Fitting a minibinder to a DUF2283 domain-containing protein

The site on this target, a DUF2283 domain-containing protein from Frankiaceae, posed a problem of mixed chemistry. Hydrophobic side chains on its strands lay beside charged loops and exposed backbone groups, so a binder had to cover the greasy surface without burying polar atoms unpartnered.

Target sequence, possibly a single domain of the protein: MRSLYDPDRDSLLIDLAGEGAEAAVSTEICDVYFKNGAVALLLDEDGKLLAVNIMGVGQVLPSGVAERWRE

Starting minibinder, 86 residues: MRARVEVQRKRGRIFAIYHLDDPSELLPPQMAFTEEEAREIIGEFAEEFGDAEVELEIDSSINAEGVVRELKKGGPKLLSVRVVDN

Folding the sequences together gives this model.
């Protein structure tokens, strides 16, 4: 499991697969409301979860948690 | 490289969603609050992936012509444009 933070977009990709075995064939934007933020699930062709993307890390995560991922 | 690019509107936000045929390239979706910001996001994709062959799927509520213009400025080959209703 690995993570990649993009400071230009304030986004965090949590790559659960790690092995890079499968391409994402679908992306589901979670139906949960975050003010100025969003969470997406990247899925393989079998519907299994490959990665989680957090858009607007400062809007989605508690501030103490968000700062740990930005390091 | 082949890329399927979706531009969706959800809850007043616009999402650029990428599905690349190279499994080593896991490109996360990006969020925009305006159509102008969405066009900027697509322009950045086009600059970074100028060798891509793109299939575009775009929500009917979004100005497809503007998105197509930005995509083509960056160099990708646009294979198709499909306008969809959500």
């Amino acid at each position: 499991m690995r993570s990649l933070y993009d400071p230009d977009r304030d986004s965090l990709l949590i790559d659960l697969a790690g092995e890079g075995a499968e391409a994402a064939v679908s992306t589901e934007i979670c139906d949960v409301y975050f003010k100025n933020g969003a969470v997406a699930l990247l899925l393989d062709e079998d519907g299994k979860l490959l990665a989680v993307n957090i858009m607007g890390v400062g809007q989605v995560l508690p501030s103490g948690v968000a700062e740990r991922w930005r390091e | 490289m082949r890329a399927r690019v979706e531009v969706q509107r959800k809850r007043g936000r616009i999402f650029a969603i990428y599905h690349l045929d190279d499994p080593s390239e896991l490109l996360p979706p990006q969020m925009a609050f305006t159509e102008e910001e969405a066009r900027e996001i697509i322009g950045e994709f086009a600059e970074e992936f100028g060798d891509a062959e793109v299939e575009l799927e775009i929500d009917s509520s979004i100005n497809a012509e503007g998105v197509v213009r930005e995509l083509k400025k960056g160099g990708p080959k646009l294979l198709s444009v499909r306008v969809v209703d959500n």

All structures and changes in binding described here were computed, not measured. Each candidate was made from, and compared with, the best design so far, called the reference. Substitutions were always in the binder.

1. With glutamine in place of Arg13 and glutamate in place of Gln30, the binder was predicted to hold the target as before. On the second strand, Arg13 had hydrogen-bonded to the backbone of target Phe34 and Gly37, whereas glutamine hardly reached that loop. On the third, Glu30 gained a salt bridge to target Arg9. Loss and gain may have cancelled, or neither mattered much. The starting design remained the reference.

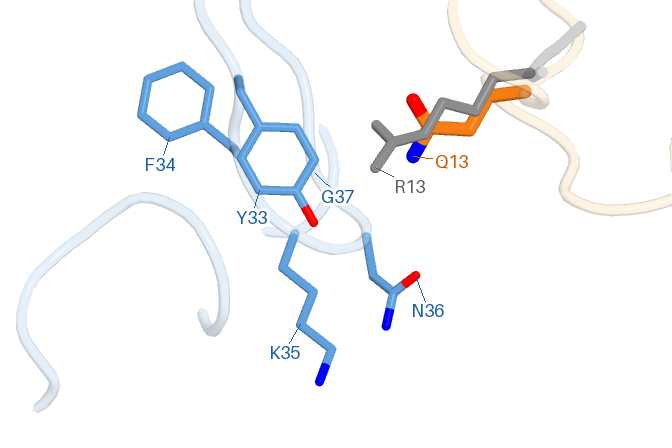
Glutamine in place of Arg13 near target Phe34, Asn36 and Gly37, with the old side chain gray, the new one orange and target residues blue. Dashes in these pictures mark polar contacts in a single prediction; the text goes by what most predictions agree on, which may be fewer bonds.

2. Leucine in place of Pro28 was favorable for predicted binding. This loop proline had rested against target Asn53; leucine kept that contact and also reached target Leu13. Nearby, binder Leu26 traded target Leu42 for Ala21 and Glu22, while binder Pro23 and Pro29 lost some packing. The longer side chain probably helped by covering more hydrophobic surface. This candidate became the reference.

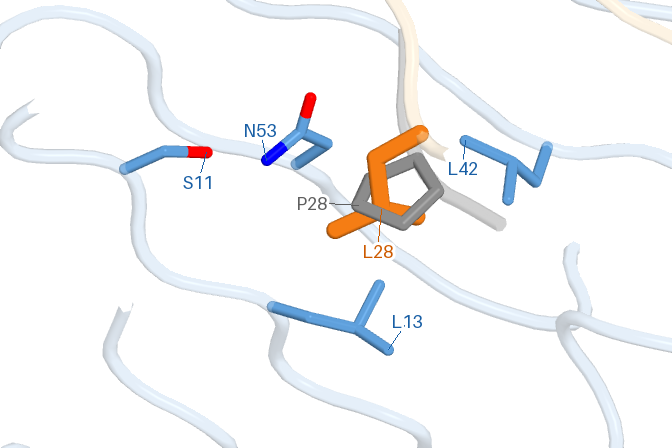
Leucine in place of Pro28, with target Leu13, Leu42 and Asn53.

3. Modelled binding with proline in place of Lys10 appeared unchanged. On the first strand, lysine had touched target Ile29 and Asp31 and hydrogen-bonded to the Ile29 backbone. Proline only grazed Ile29, while binder Arg13 regained a bond to the backbone of target Gly37. The lysine's contacts seemed dispensable, but the substitution was not kept.

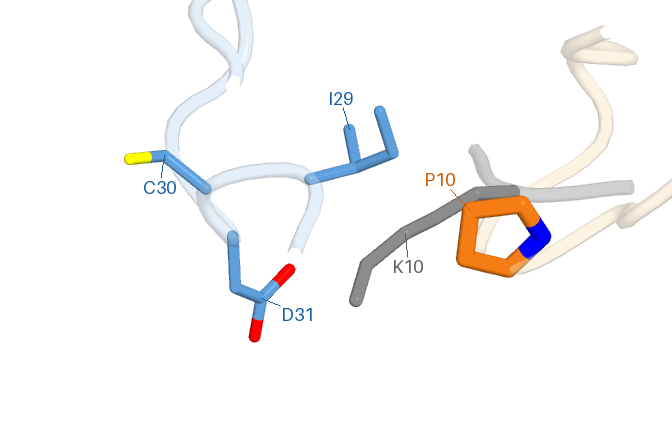
Proline in place of Lys10, beside target Ile29, Cys30 and Asp31.

4. The complex bearing phenylalanine in place of Leu26 was predicted to be looser than the reference. In this loop, the ring retained the contacts with target Ala21 and Glu22 and added Leu42. However, target Val25 lost its backbone hydrogen bond from binder Arg4 and its contact with binder His19. The extra bulk may have nudged the neighboring strands apart. Leu26 stayed.

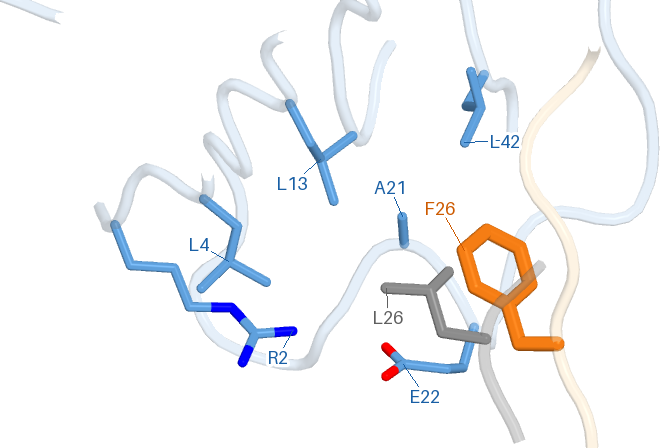
Phenylalanine in place of Leu26, among target Leu13, Ala21, Glu22 and Leu42.

5. The verdict on glutamine in place of Ile17 was far weaker predicted binding. From the second strand, isoleucine had lain against target Thr27 and Ile29; glutamine kept only Ile29. Binder Arg4 and His19 also lost their hold on target Val25, and His19 left Ser26, despite added contacts elsewhere with target Gly37 and Met55. A flexible amide was presumably a poor replacement for a branched hydrocarbon suited to both the strand and its nonpolar partner. Ile17 was retained.

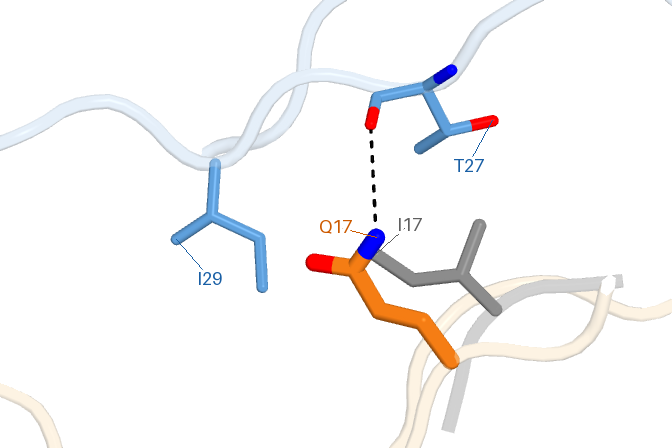
Glutamine in place of Ile17, opposite target Thr27 and Ile29.

6. When tryptophan went in place of Arg11 and leucine in place of His19, computed binding stayed put. At loop position 11, tryptophan gave up the salt bridge to target Asp31 but spread over Ile29, Asp31, Val32 and Tyr33, while binder Lys10 took up a bridge to Asp31. Leu19 preserved the second strand's contact with target Val25 and Ser26, although binder Arg4 lost its bond to Val25. These exchanges may have balanced out, and the reference stood.

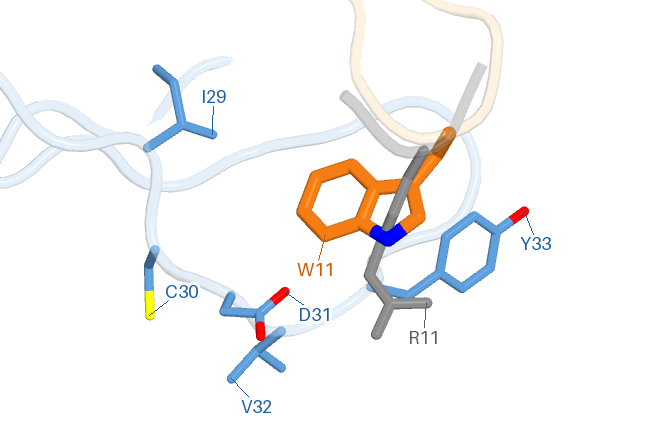
Tryptophan in place of Arg11, along target Ile29 through Tyr33.

7. With phenylalanine in place of His19, the binder was expected to bind much as before. The new ring lay against target Val25 and Ser26, as histidine had, and extended to Ala24. Together with the preceding leucine, this suggested that covering the target strand mattered more here than histidine's polarity. His19 was kept.

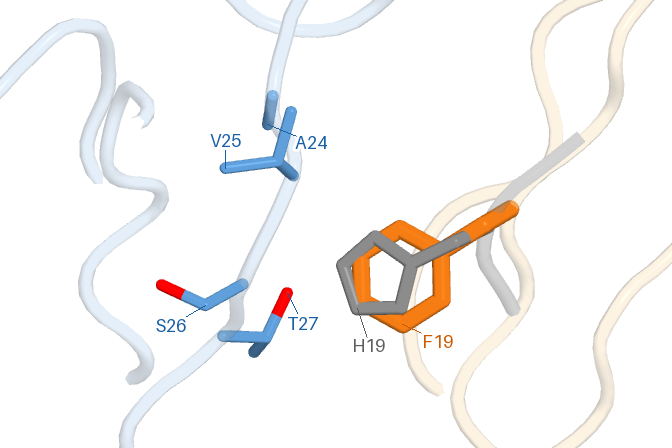
Phenylalanine in place of His19, beside target Ala24 through Thr27.

8. Tryptophan in place of Lys10, together with glutamine in place of Phe33, was unfavorable for modelled binding. Tryptophan still touched target Ile29 but lost the backbone bond and the Asp31 contact. In a binder loop, Gln33 scarcely met target Asn36, against which the phenyl ring had rested. Binder Leu26 and Leu28 also lost packing. Since proline had been tolerated at position 10, tryptophan's bulk or the missing phenyl ring seemed likelier causes than the missing lysine. Neither substitution was carried forward.

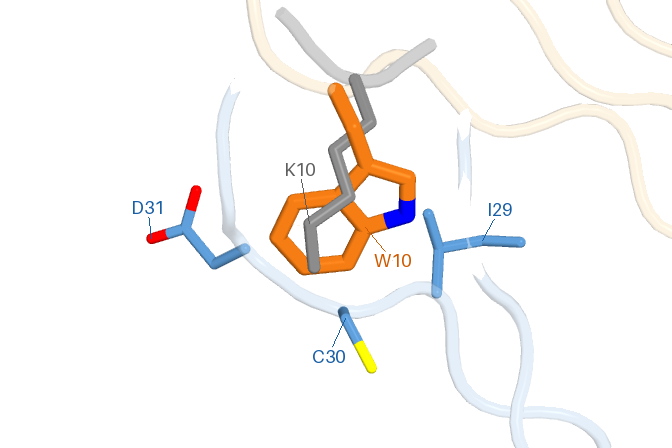
Tryptophan in place of Lys10, near target Ile29, Cys30 and Asp31.

9. Predicted binding with alanine in place of Lys10 looked unchanged. Alanine still touched target Ile29, without the backbone hydrogen bond or the Asp31 contact, and binder Ile17 slipped off Ile29. Again, position 10 did not appear to need a long, charged side chain. The reference was retained.

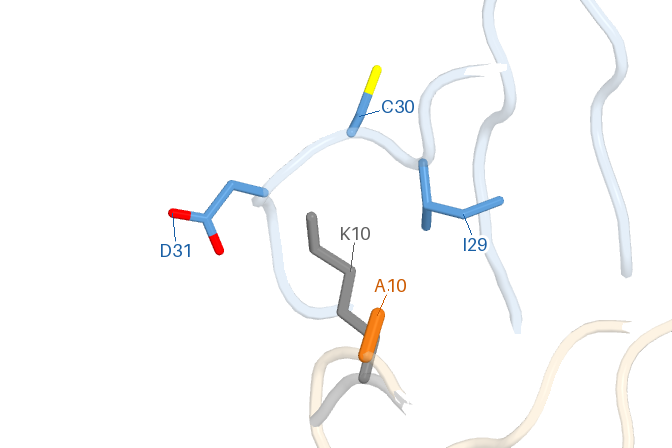
Alanine in place of Lys10, with target Ile29, Cys30 and Asp31.

10. The complex with aspartate in place of Glu25 was computed to be about as tight as the reference. Both acids only brushed target Glu22 from a binder loop. Shortening the side chain preserved its charge and removed no substantial contact, which probably explained the indifference. The substitution was set aside.

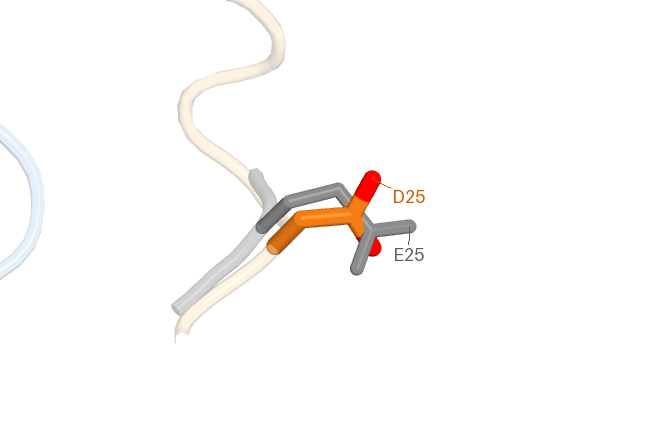
Aspartate in place of Glu25, with no target residue close enough to be drawn.

11. As for leucine in place of Gln8, the prediction was about the same binding. This first-strand position was at the limit of contact with target Ile29 before and after. Added hydrophobicity presumably offered little where it could not be buried against the target, and Gln8 stayed.

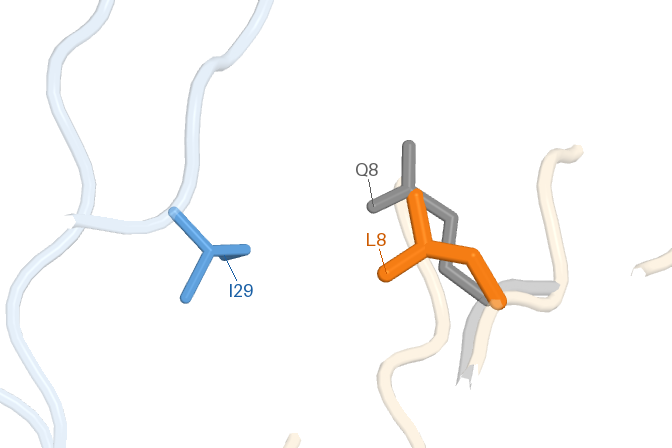
Leucine in place of Gln8, near target Ile29.

12. When lysine went in place of Arg13, predicted binding went up. Lysine preserved the hydrogen bond to the backbone of target Phe34 and settled against Asn36. Binder Arg11 also gained a bond to the backbone of target Asp31, and binder Met31 met target Met55. A slender cation may have fitted this loop better than arginine's broad head, while keeping the reach that glutamine had lacked. This became the reference.

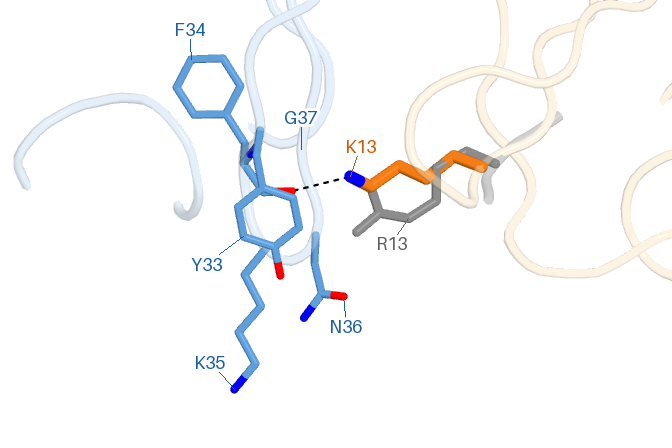
Lysine in place of Arg13, beside target Tyr33 through Gly37.

13. With asparagine in place of Lys13 and lysine in place of Leu28, the binder was predicted to bind far more loosely. Asparagine lost the bond to target Phe34, and binder Arg11 lost some of its grip on the same loop. Lys28 gained a salt bridge to target Asp6 and a hydrogen bond to Ser11, but left Leu13. Those polar gains apparently could not repay the losses, though the blame could not be divided between the substitutions. Both were discarded.

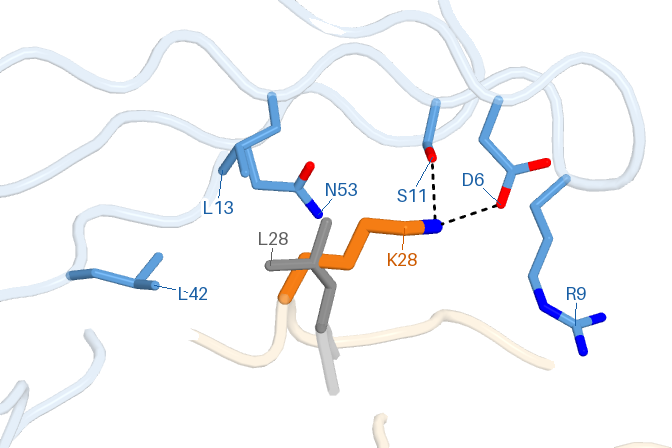
Lysine in place of Leu28, among target Asp6, Ser11, Leu13 and Asn53.

14. Computed binding with lysine in place of Arg11 seemed unchanged. Lysine maintained the salt bridge to target Asp31, lost the bond to its backbone, and touched target Val32 instead of Tyr33. Either cation appeared adequate opposite this acidic spot. Arg11 remained.

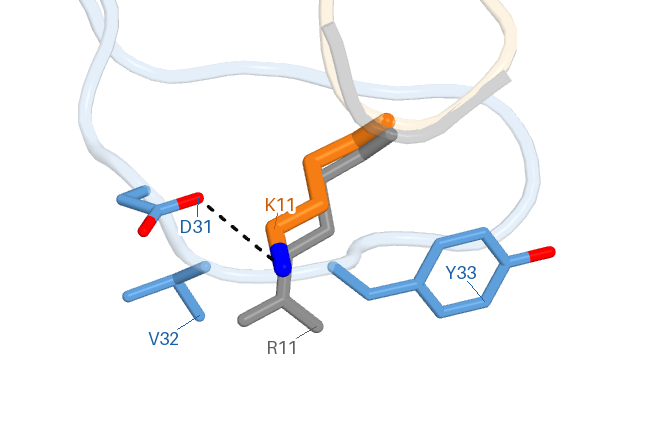
Lysine in place of Arg11, with target Asp31, Val32 and Tyr33.

15. The complex bearing isoleucine in place of Glu25 and arginine in place of Gln30 was predicted to be tighter than the reference. The contacts did not explain this. Position 25 still only skimmed target Glu22, Arg30 lay against target Arg9 as glutamine had but now brought like charges together, and binder Pro29 lost contact with target Met55. Removing an acid near Glu22 might have helped, but neither substitution was tested alone. Both entered the reference.

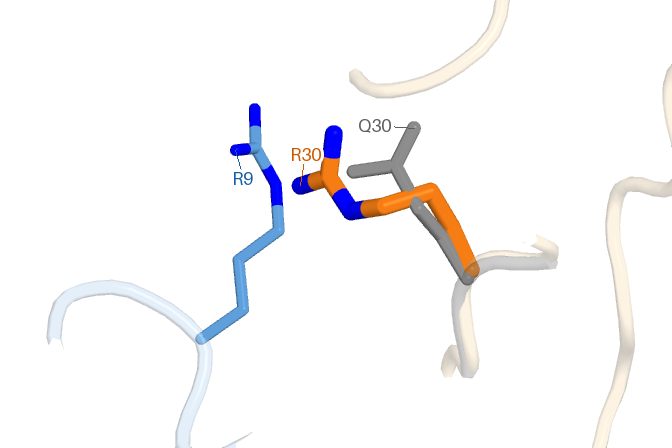
Arginine in place of Gln30, next to target Arg9.

16. Histidine in place of Pro23 favored binding in the model. The loop proline had hardly reached target Glu22, whereas histidine rested against both Glu22 and Ala23. Its larger, polar ring probably suited this partly charged helical edge and extended the interface. This candidate became the reference.

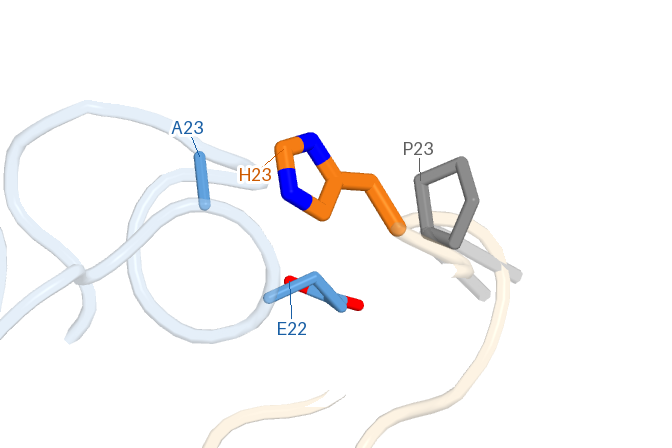
Histidine in place of Pro23, beside target Glu22 and Ala23.

17. For glutamate in place of Pro29, the answer was far worse predicted binding. Proline had again been touching target Met55; glutamate kept that contact, reached target Thr27 and hydrogen-bonded to Asn53. Yet binder His19 lost its backbone bond to target Ala24 and its packing against Ala24 and Val25, while binder Leu27 moved onto Ala24. Proline's rigidity may have organized the loop, and burying a carboxylate could have added a penalty. Pro29 was retained.

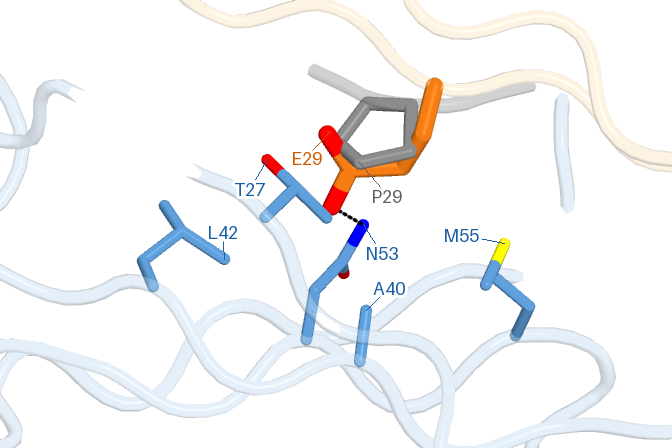
Glutamate in place of Pro29, among target Thr27, Asn53 and Met55.

The best design overall was candidate 16, predicted to bind far better than the start. It carried histidine in place of Pro23, leucine in place of Pro28, lysine in place of Arg13, isoleucine in place of Glu25 and arginine in place of Gln30, and its interface was modelled with confidence.

Final sequence: MRARVEVQRKRGKIFAIYHLDDHSILLLPRMAFTEEEAREIIGEFAEEFGDAEVELEIDSSINAEGVVRELKKGGPKLLSVRVVDN

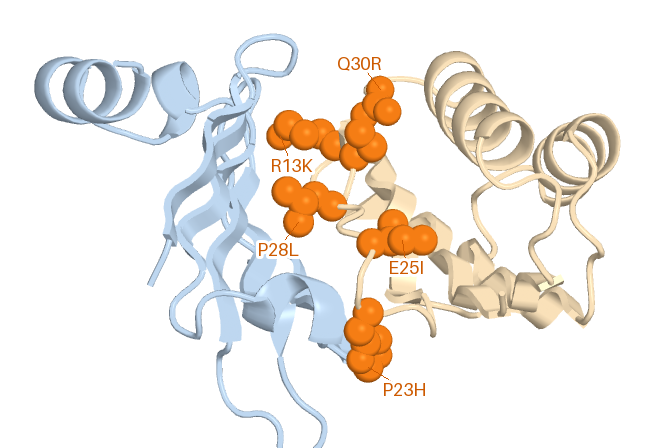
The whole final complex, with the target pale blue, the binder pale orange and the side chains that differ from the start as orange spheres.

The predictions favored a hydrophobic center, with binder Phe15 against target Ile29, Ala38 and Met55, binder Ile17 against target Thr27 and Ile29, and binder Met31 against target Gly37 and Met55. Of these binder residues, only Ile17 was varied. In the adjoining binder loop, they favored leucines at 26 and 28 over target Leu13, proline at 29, and histidine at 23 to reach the target helix. Binder Ile25 and Arg30 were supported only as a pair.

Around that center, the favored design offered hydrogen bonds to the target backbone from Arg4, Lys10, Arg11, Lys13 and His19, and laid Phe33 against target Asn36. Lysine was the preferred donor at binder position 13, whereas 10, 11 and 19 tolerated several side chains. The predictions argued against a polar residue at 17, an aromatic ring at 26 and an acid at 29, and against pairing Asn13 with Lys28 or Trp10 with Gln33. A new salt bridge or hydrogen bond was no guarantee of better predicted binding, particularly when existing packing was lost.